Interviewer: Which surface of the target does this nanobody cover?

Designer: A largely helical patch and an adjoining loop on 2-iminobutanoate/2-iminopropanoate deaminase from Micrococcales, where charged side chains lie among small nonpolar ones. Every structure and binding effect we discuss is computed, not measured.

Interviewer: The target sequence is: MTQQPSFGTYSSARVASGIVFTSGKVGLTDDGVRPEAFADEVRAAIADLERTLVEHGASLASLVQVQCILSDMANFDEFNAVYTECIPAPVPPRFTHGGALVQNFRFEIVGIAEVESA

The starting nanobody is: EVQLVESGGGVVQPGGSLRLSCAASGFSFSNYGTSWYRQAAGIERELIASIAADGYAFYVDSVKGRFTISRDNSENTMYLQMNSLRAEDTGLYYCARRGPVYTGKMYWGQGTLVTVSS

This is the structural model for those sequences.
């Protein structure tokens, strides 16, 4: 399974008391390339969030909080269209803000999710 | 089986209107956001609008103010009201639901053709 880059200074996720806390996920393809289209970058970041959650017994449906960071708020509407396509009900509380991202990424997402009893 | 069936396409003059429908079956429609995509000749399908399970809608810039996406969860149906149609709106219109994001899986309808010509 392809994982986001790590420099050994942080974990991809940590589970505490049945809650999964993820690191920031940026949009890279399985080949490690940032997608040309912004929408594909958002999808790739959400895909990595989902993969991380599944590895720890959670899912996008068990998210209890999400933080989204855009490098350019002009992309807000397109981000929301993609996010709405990807994130199932019940939708989690979300915090969205603008900010510079490492290596010129355009989108980053952090999730907190419940481990599922399935 | 997840199934999505579009209808309502046709030929219309510039400035005219059409209403597309997407009948969904084989999944719990009320738990998922769904989307409309369009495909002009020689171009890949592009996302144009998404609607959350609770009815909140998002649009790309090229259709904002002209198109309205809506849903009726009791009828398992999504709609696209298209007003002020332009020649560049000509194409196949698909409804879609995203599968697990990290797999890239999409569930597509068969498409319905919209032709805007004088």
């Amino acid at each position: 399974m392809t994982q986001q880059p790590s420099f050994g200074t942080y974990s991809s996720a940590r589970v505490a008391s049945g809650i999964v806390f993820t690191s920031g996920k940026v949009g890279l393809t399985d080949d490690g390339v940032r997608p040309e289209a912004f929408a594909d970058e958002v999808r790739a970041a959400i895909a990595d969030l989902e993969r991380t959650l599944v590895e720890h017994g959670a899912s996008l449906a068990s998210l209890v909080q999400v933080q989204c960071i855009l490098s350019d708020m002009a992309n807000f509407d397109e981000f929301n269209a993609v996010y709405t396509e990807c994130i199932p009900a019940p939708v989690p509380p979300r915090f969205t803000h603008g900010g510079a991202l490492v290596q010129n990424f355009r989108f980053e997402i952090v999730g907190i999710a419940e481990v599922e009893s399935a | 089986e997840v199934q999505l069936v579009e209808s309502g396409g046709g030929v219309v003059q510039p400035g005219g209107s059409l209403r597309l429908s997407c009948a969904a079956s084989g999944f719990s429609f009320s738990n998922y956001g769904t989307s409309w995509y369009r495909q002009a000749a020689g171009i890949e399908r592009e996302l144009i609008a998404s609607i959350a399970a609770d009815g909140y809608a998002f649009y790309v810039d090229s259709v904002k103010g002209r198109f309205t996406i809506s849903r009726d969860n009791s009828e398992n149906t999504m709609y696209l009201q298209m007003n002020s149609l332009r020649a560049e709106d000509t194409g196949l219109y698909y409804c879609a639901r995203r599968g697990p994001v990290y797999t890239g899986k999409m569930y597509w309808g068969q498409g319905t053709l919209v032709t805007v010509s004088s």

Numbering runs sequentially along each chain, with no antibody scheme, and all substitutions are in the binder. Briefly, what do Ala53Pro and Phe58Tyr, both in CDR2, do to binding?

Designer: They greatly improve predicted binding, and this variant becomes the current lead. Like the phenylalanine, Tyr58 rests against target Asn80, Ala81 and Thr84, and Pro53, like the alanine, only grazes target Ala89. Binder Arg98 gains packing against target Arg43. Proline may stiffen the loop and the hydroxyl may suit a partly polar surface, but neither substitution can be credited alone.

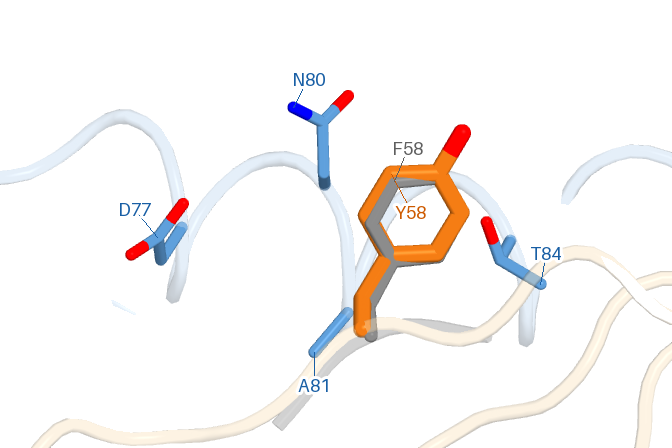
Phe58Tyr near target Asn80, Ala81 and Thr84, with the old side chain gray, the new one orange and target residues blue. Here and below, any dashes link polar atoms that lie close in one sampled model; a bond that most other predictions lack is treated as absent in the text.

Interviewer: True or false: a variant with Asn31Gly in CDR1 and Val101Asp in CDR3 binds about as well as the current lead.

Designer: False; it is predicted to bind far worse, with no reliable placement on the target. In the lead, Asn31 forms a backbone hydrogen bond with target Ala89, and Val101 nestles against target Ile46, Ala47, Glu50 and Cys86. Aspartate would bring a negative charge into a mostly nonpolar site beside a glutamate, while glycine may loosen CDR1.

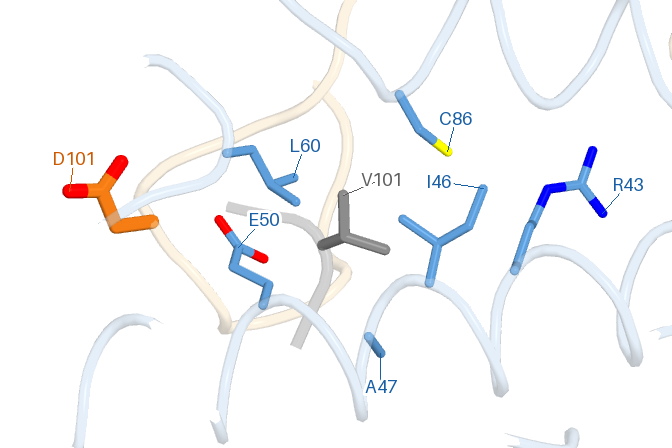
Val101Asp, overlaid on the lead's pose, among target Ile46, Ala47, Glu50 and Cys86.

Interviewer: Would Tyr58Phe, together with Tyr102Phe in CDR3, tighten or loosen the grip?

Designer: Loosen it, the predictions say. Both rings keep their neighbors, with Phe102 still against target Ala47, Glu50 and Arg51 and its backbone still bonded to Glu50. Binder Pro53 even settles onto target Ala89. The contacts don't explain the loss, though at least one hydroxyl seems useful.

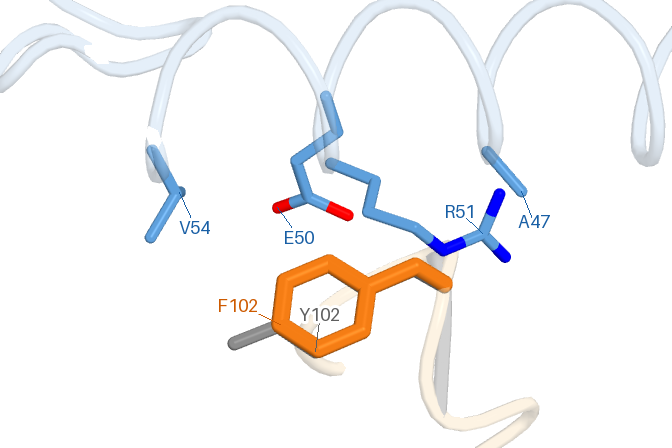
Tyr102Phe beside target Ala47, Glu50, Arg51 and Val54.

Interviewer: Can you tell me whether Tyr32Ile in CDR1 with Ala52Phe in CDR2 improves or worsens binding?

Designer: It sharply worsens predicted binding, and no dependable complex emerges. In the lead, Tyr32 leans on target Pro88 and Ala52 just reaches target Thr84. Isoleucine gives up an aromatic face well suited to proline, and phenylalanine may not fit where a methyl group sits.

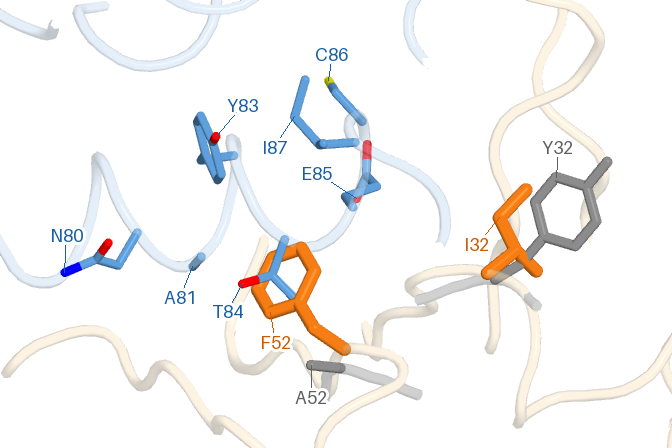
Ala52Phe and Tyr32Ile, overlaid on the lead's pose, near target Ala81, Thr84 and Glu85.

Interviewer: Would a variant with Pro53Trp, plus Pro100Asn in CDR3, outcompete the current lead?

Designer: No, it is expected to lose badly, and its position on the target is uncertain. The lead's prolines make only light contact, Pro53 with target Ala89 and Pro100 with target Glu50. Their value may lie in shaping the loops, and tryptophan also adds considerable bulk.

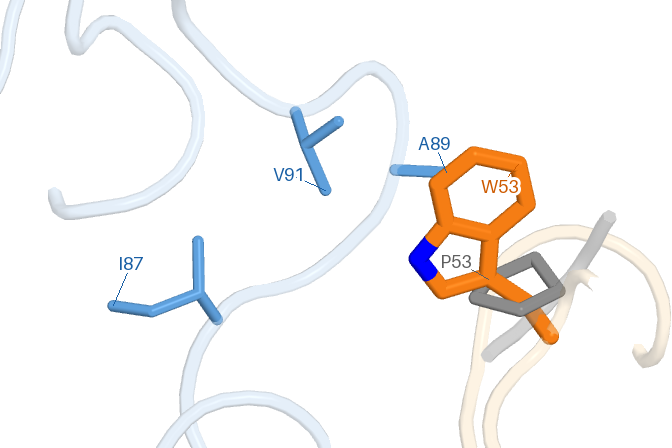
Pro53Trp near target Ile87, Ala89 and Val91.

Interviewer: In brief, how does binding respond to Gly33Asp in CDR1 with Val101Leu?

Designer: It is severely impaired in the prediction, which gives no trustworthy pose. Gly33 skims target Thr84 and Glu85, so aspartate would put acid beside acid. Leucine stays nonpolar but reaches farther than valine, perhaps too far for the site by target Ile46 and Cys86. Either could be responsible.

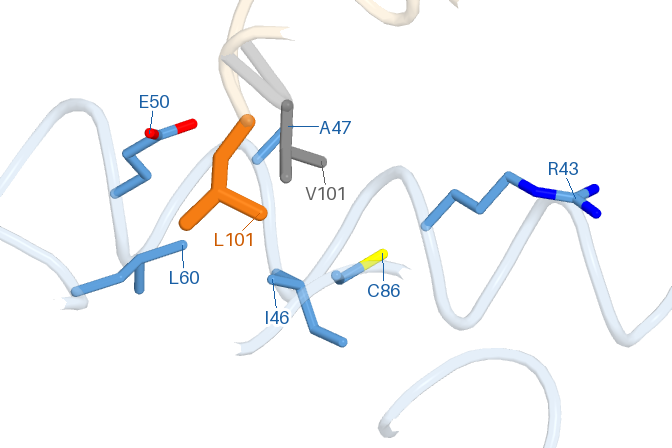
Val101Leu, overlaid on the lead's pose, among target Ile46, Ala47, Glu50 and Cys86.

Interviewer: Here is a claim: the Pro53Met and Pro100His variant binds about as well as the current lead. True or false?

Designer: False; its computed binding is worse. Met53 goes from proline's glancing contact to lying against target Pro88 and Ala89, while His100 still only brushes target Glu50. The added packing may not repay the loss of backbone restraint from the prolines.

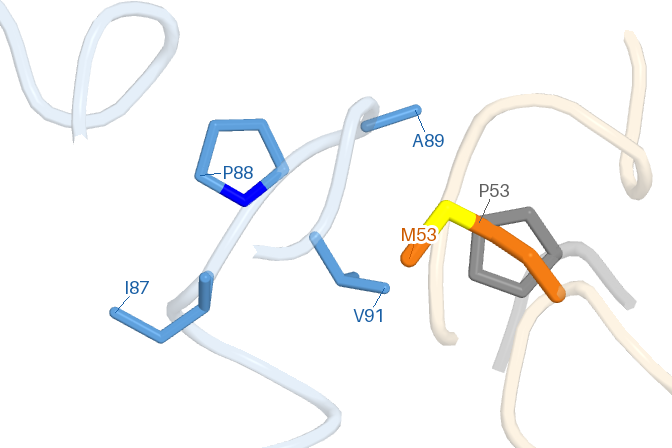
Pro53Met beside target Ile87, Pro88, Ala89 and Val91.

Interviewer: Would Pro53Ala, with Met106Phe in CDR3, strengthen or weaken the hold?

Designer: Weaken it greatly, by prediction, leaving no settled binding arrangement. In the lead, Pro53 and Met106 lightly touch target Ala89 and Glu85, respectively. Alanine may relax CDR2, and a rigid ring may be harder to accommodate than flexible methionine, but such slight contacts explain little.

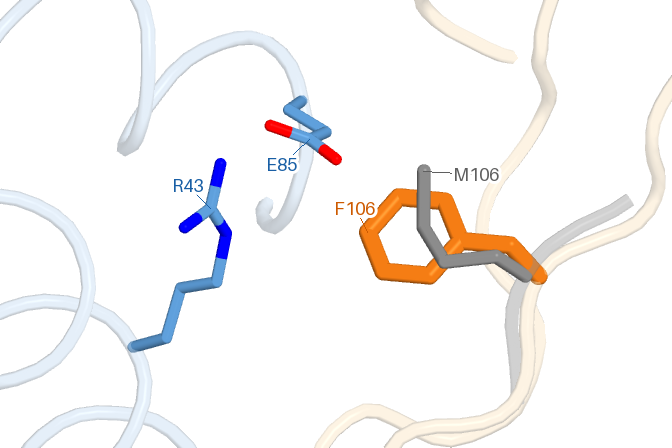
Met106Phe near target Arg43 and Glu85.

Interviewer: Does Asn31Asp, paired with Tyr56Thr in CDR2, improve or worsen binding?

Designer: It improves modelled binding, and both substitutions join the current lead. Asp31 keeps the backbone hydrogen bond to target Ala89, and position 56 has no persistent contact with the target before or after. The contacts don't reveal the cause, or which substitution matters.

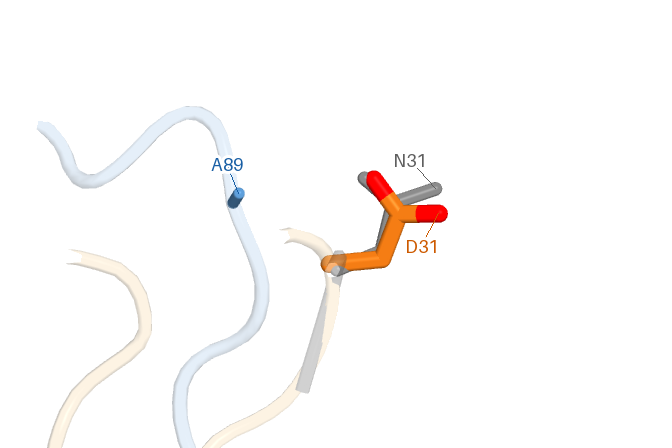
Asn31Asp beside target Ala89.

Interviewer: Would a variant carrying Tyr102Pro and Met106Gln outcompete this lead?

Designer: No, it is predicted to lose by a wide margin. Tyr102 lies along target Ala47, Glu50, Arg51 and Val54, whereas proline only grazes Arg51 and loses the backbone bond to Glu50, having no amide hydrogen to donate. Gln106 gains packing against target Arg43 and Glu85 and a hydrogen bond to the latter. But binder Arg98 switches its salt bridge from target Glu85 to Glu50, and binder Tyr32 leaves target Pro88, suggesting that the whole nanobody shifts.

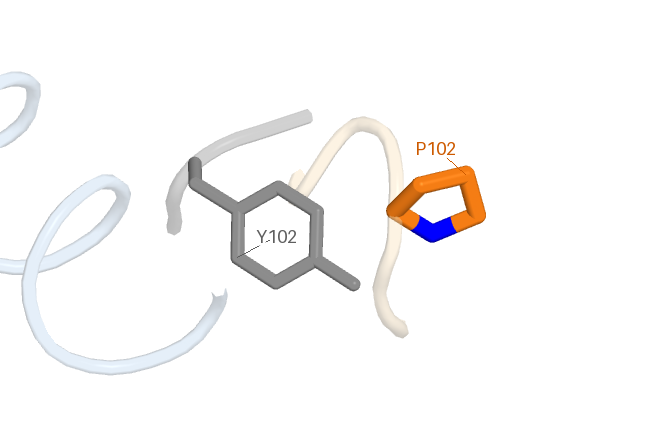
Tyr102Pro, with the lead overlaid on the variant's pose.

Interviewer: What do Arg98Tyr and Tyr102Trp, both in CDR3, do to binding?

Designer: They heavily impair predicted binding, with no credible docking. Arg98 sits against target Arg43, Glu85 and Cys86 and forms a salt bridge with Glu85, which neutral tyrosine cannot replace. Tryptophan may also be too broad for Tyr102's place along the target helix.

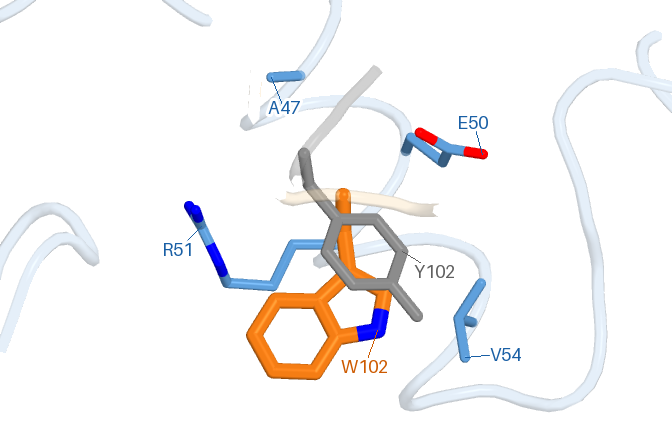
Tyr102Trp beside target Ala47, Glu50, Arg51 and Val54.

Interviewer: True or false: Tyr32Leu with Val101Ile leaves binding about equal to the current lead's.

Designer: False; binding is expected to be much weaker. Leu32 still meets target Pro88, but Ile101 keeps only its packing against target Glu50, losing Ile46, Ala47, Cys86 and the backbone hydrogen bond. Binder Arg98 again trades target Glu85 for Glu50. Even one extra carbon may overfill the valine's site, though Leu32 could share the blame.

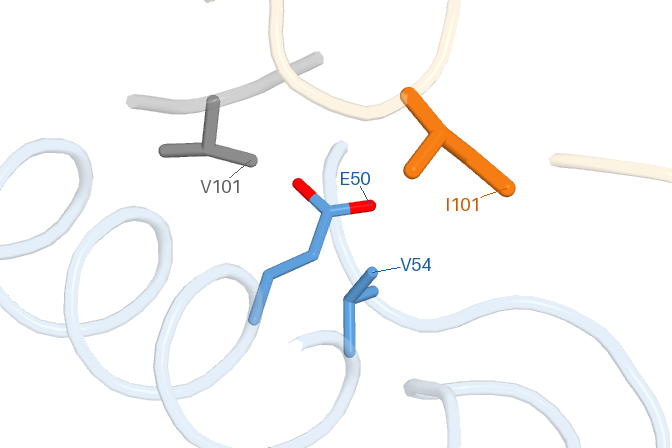
Val101Ile near target Glu50 and Val54, with the lead overlaid on the variant's pose.

Interviewer: Would Asp31Asn with Val101Leu tighten or loosen the grip?

Designer: Loosen it drastically, according to the prediction, and no convincing pose remains. Asparagine supports the backbone bond to target Ala89 in earlier leads, so suspicion falls mainly on leucine crowding the site by target Ile46, Ala47 and Cys86. That remains an inference, since both change together.

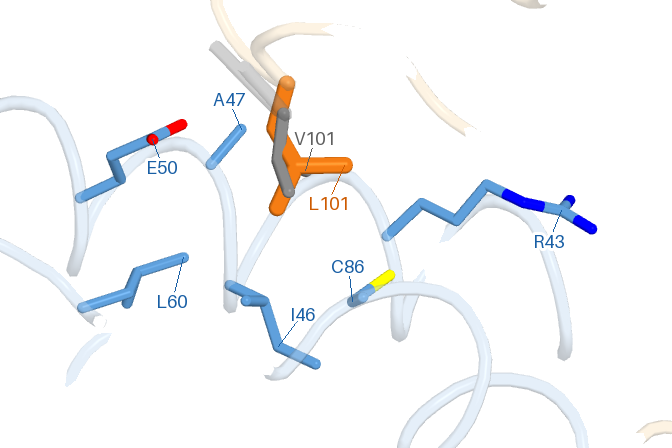
Val101Leu among target Ile46, Ala47, Glu50 and Cys86.

Interviewer: Can you say whether Ser30Phe in CDR1 with Ala52Gly helps or hurts binding?

Designer: It helps predicted binding, and this variant becomes the current lead. Position 30 still only brushes target Ala89, as position 52 does target Thr84, and binder Val101 loses its packing against target Glu50. Glycine might let CDR2 settle more comfortably, but the contacts don't account for the gain.

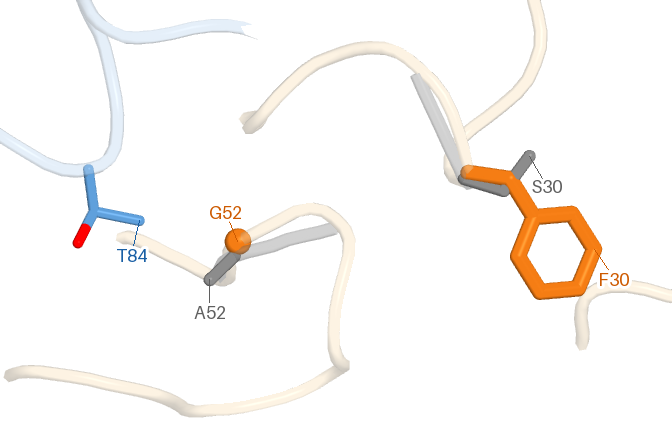
Ser30Phe and Ala52Gly, shown with target Thr84.

Interviewer: Would a variant with Tyr32Gln, plus Ile51Gln in CDR2, beat that lead to the target?

Designer: No, it is predicted to fall far behind. Gln32 keeps contact with target Pro88 and adds a hydrogen bond to the backbone of target Glu85, while position 51 stays at the fringe of target Thr84. The contacts show no obvious penalty. Isoleucine here usually points into a nanobody's core, so a polar replacement may unsettle CDR2, and losing the tyrosine ring may matter too.

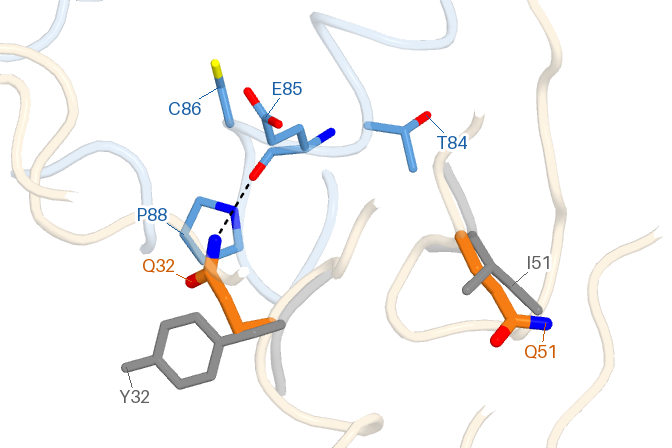
Tyr32Gln and Ile51Gln near target Thr84, Glu85, Cys86 and Pro88.

Interviewer: Briefly, what about Tyr32Ile with Tyr102Arg?

Designer: Computed binding is far weaker. Ile32 only skims target Glu85 and Pro88, and Arg102 makes no lasting contact, giving up both the tyrosine's packing and its backbone bond to target Glu50. Arginine could in principle pair with that glutamate, but it lacks the ring and may be repelled by target Arg51.

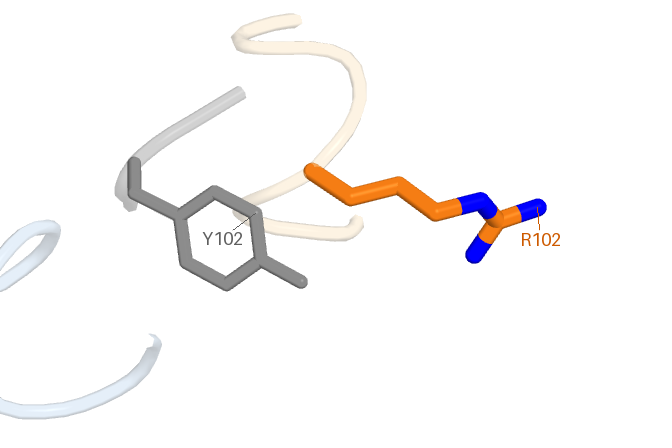
Tyr102Arg, with the lead overlaid on the variant's pose.

Interviewer: Suppose I claim that Ser50Phe in CDR2 with Tyr102Phe roughly matches the current lead. True or false?

Designer: False; it is predicted to bind far worse and cannot be placed reliably. Binder Ser50 fits against target Ala81 and Thr84 and hydrogen bonds to the Ala81 backbone. Phenylalanine has no hydroxyl and probably needs too much room. Phe102 retains its contacts in an earlier, also weaker, variant, so position 50 is the likelier source of the disruption.

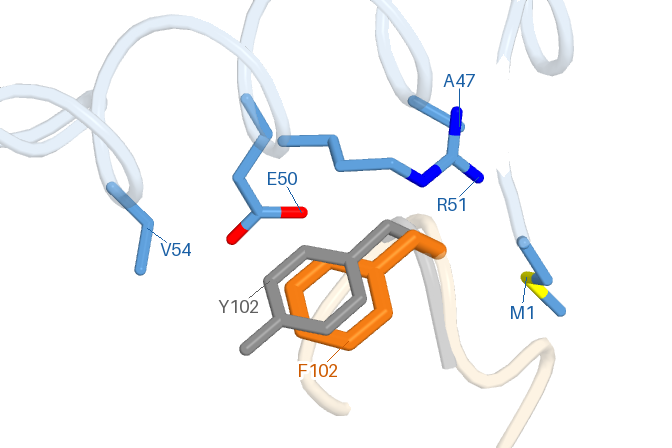
Tyr102Phe near target Ala47, Glu50, Arg51 and Val54.

Interviewer: Would Arg98Pro with Met106Phe make the grip tighter or looser?

Designer: Much looser, as modelled. Pro98 still touches target Glu85 but loses the salt bridge and the packing against target Arg43 and Cys86. Phe106 now presses against target Arg43 and Glu85, and binder Pro53 reaches target Pro88 as binder Tyr32 leaves it. The new packing apparently cannot replace the charge pair, and proline may also distort CDR3.

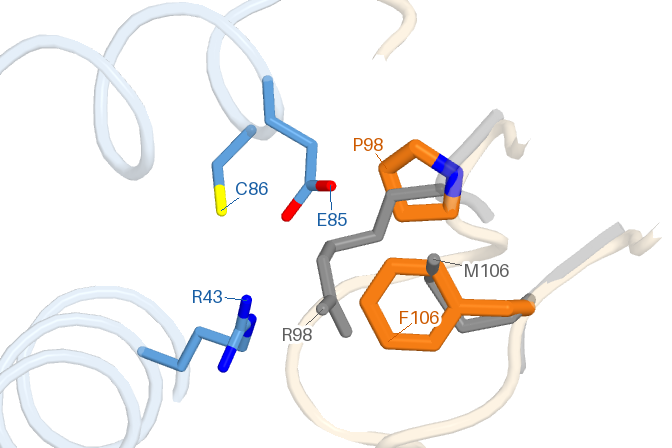
Arg98Pro and Met106Phe near target Arg43, Glu85 and Cys86.

Interviewer: Which design ranks highest overall?

Designer: The one carrying Ser30Phe, Asn31Asp, Ala52Gly, Ala53Pro, Tyr56Thr and Phe58Tyr. It is predicted to bind far better than the start, with a confidently modelled interface in which Pro53 rests against target Ala89 and Val91.

Its sequence is: EVQLVESGGGVVQPGGSLRLSCAASGFSFFDYGTSWYRQAAGIERELIASIGPDGTAYYVDSVKGRFTISRDNSENTMYLQMNSLRAEDTGLYYCARRGPVYTGKMYWGQGTLVTVSS

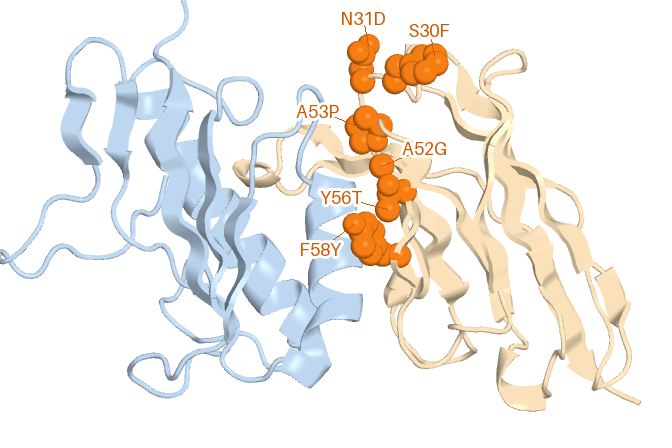
The whole final complex, with the target pale blue, the binder pale orange and side chains that differ from the start as orange spheres.

Interviewer: So what does this target want from a binder?

Designer: The predictions favor polar partners around target Glu85: a salt bridge from binder Arg98, despite the nearby positive charge of target Arg43, and hydrogen bonds from binder Ser35 and Tyr37. On the helix bearing target Glu50, they favor a compact valine at binder position 101 and a tyrosine at 102, both bonding to that glutamate through their backbones.

Around target Ala81 and Thr84, the preferred binder has small residues at 50 and 52 and a tyrosine at 58. Along the target loop, it has Tyr32 against target Pro88, with Pro53 and the backbone of Asp31 meeting target Ala89. Binder Leu47 covers target Ala81 and Val82, and binder Lys64 pairs with target Asp77, though no variant tests these positions, or 35 and 37.

Because the substitutions come in pairs, each single preference is an inference. Still, the predictions argue against enlarging or charging Val101, replacing Arg98, Tyr32 or Tyr102, adding bulk at 50 or 52, or removing the prolines at 53 and 100. They favor keeping that close fit over adding contacts at its expense.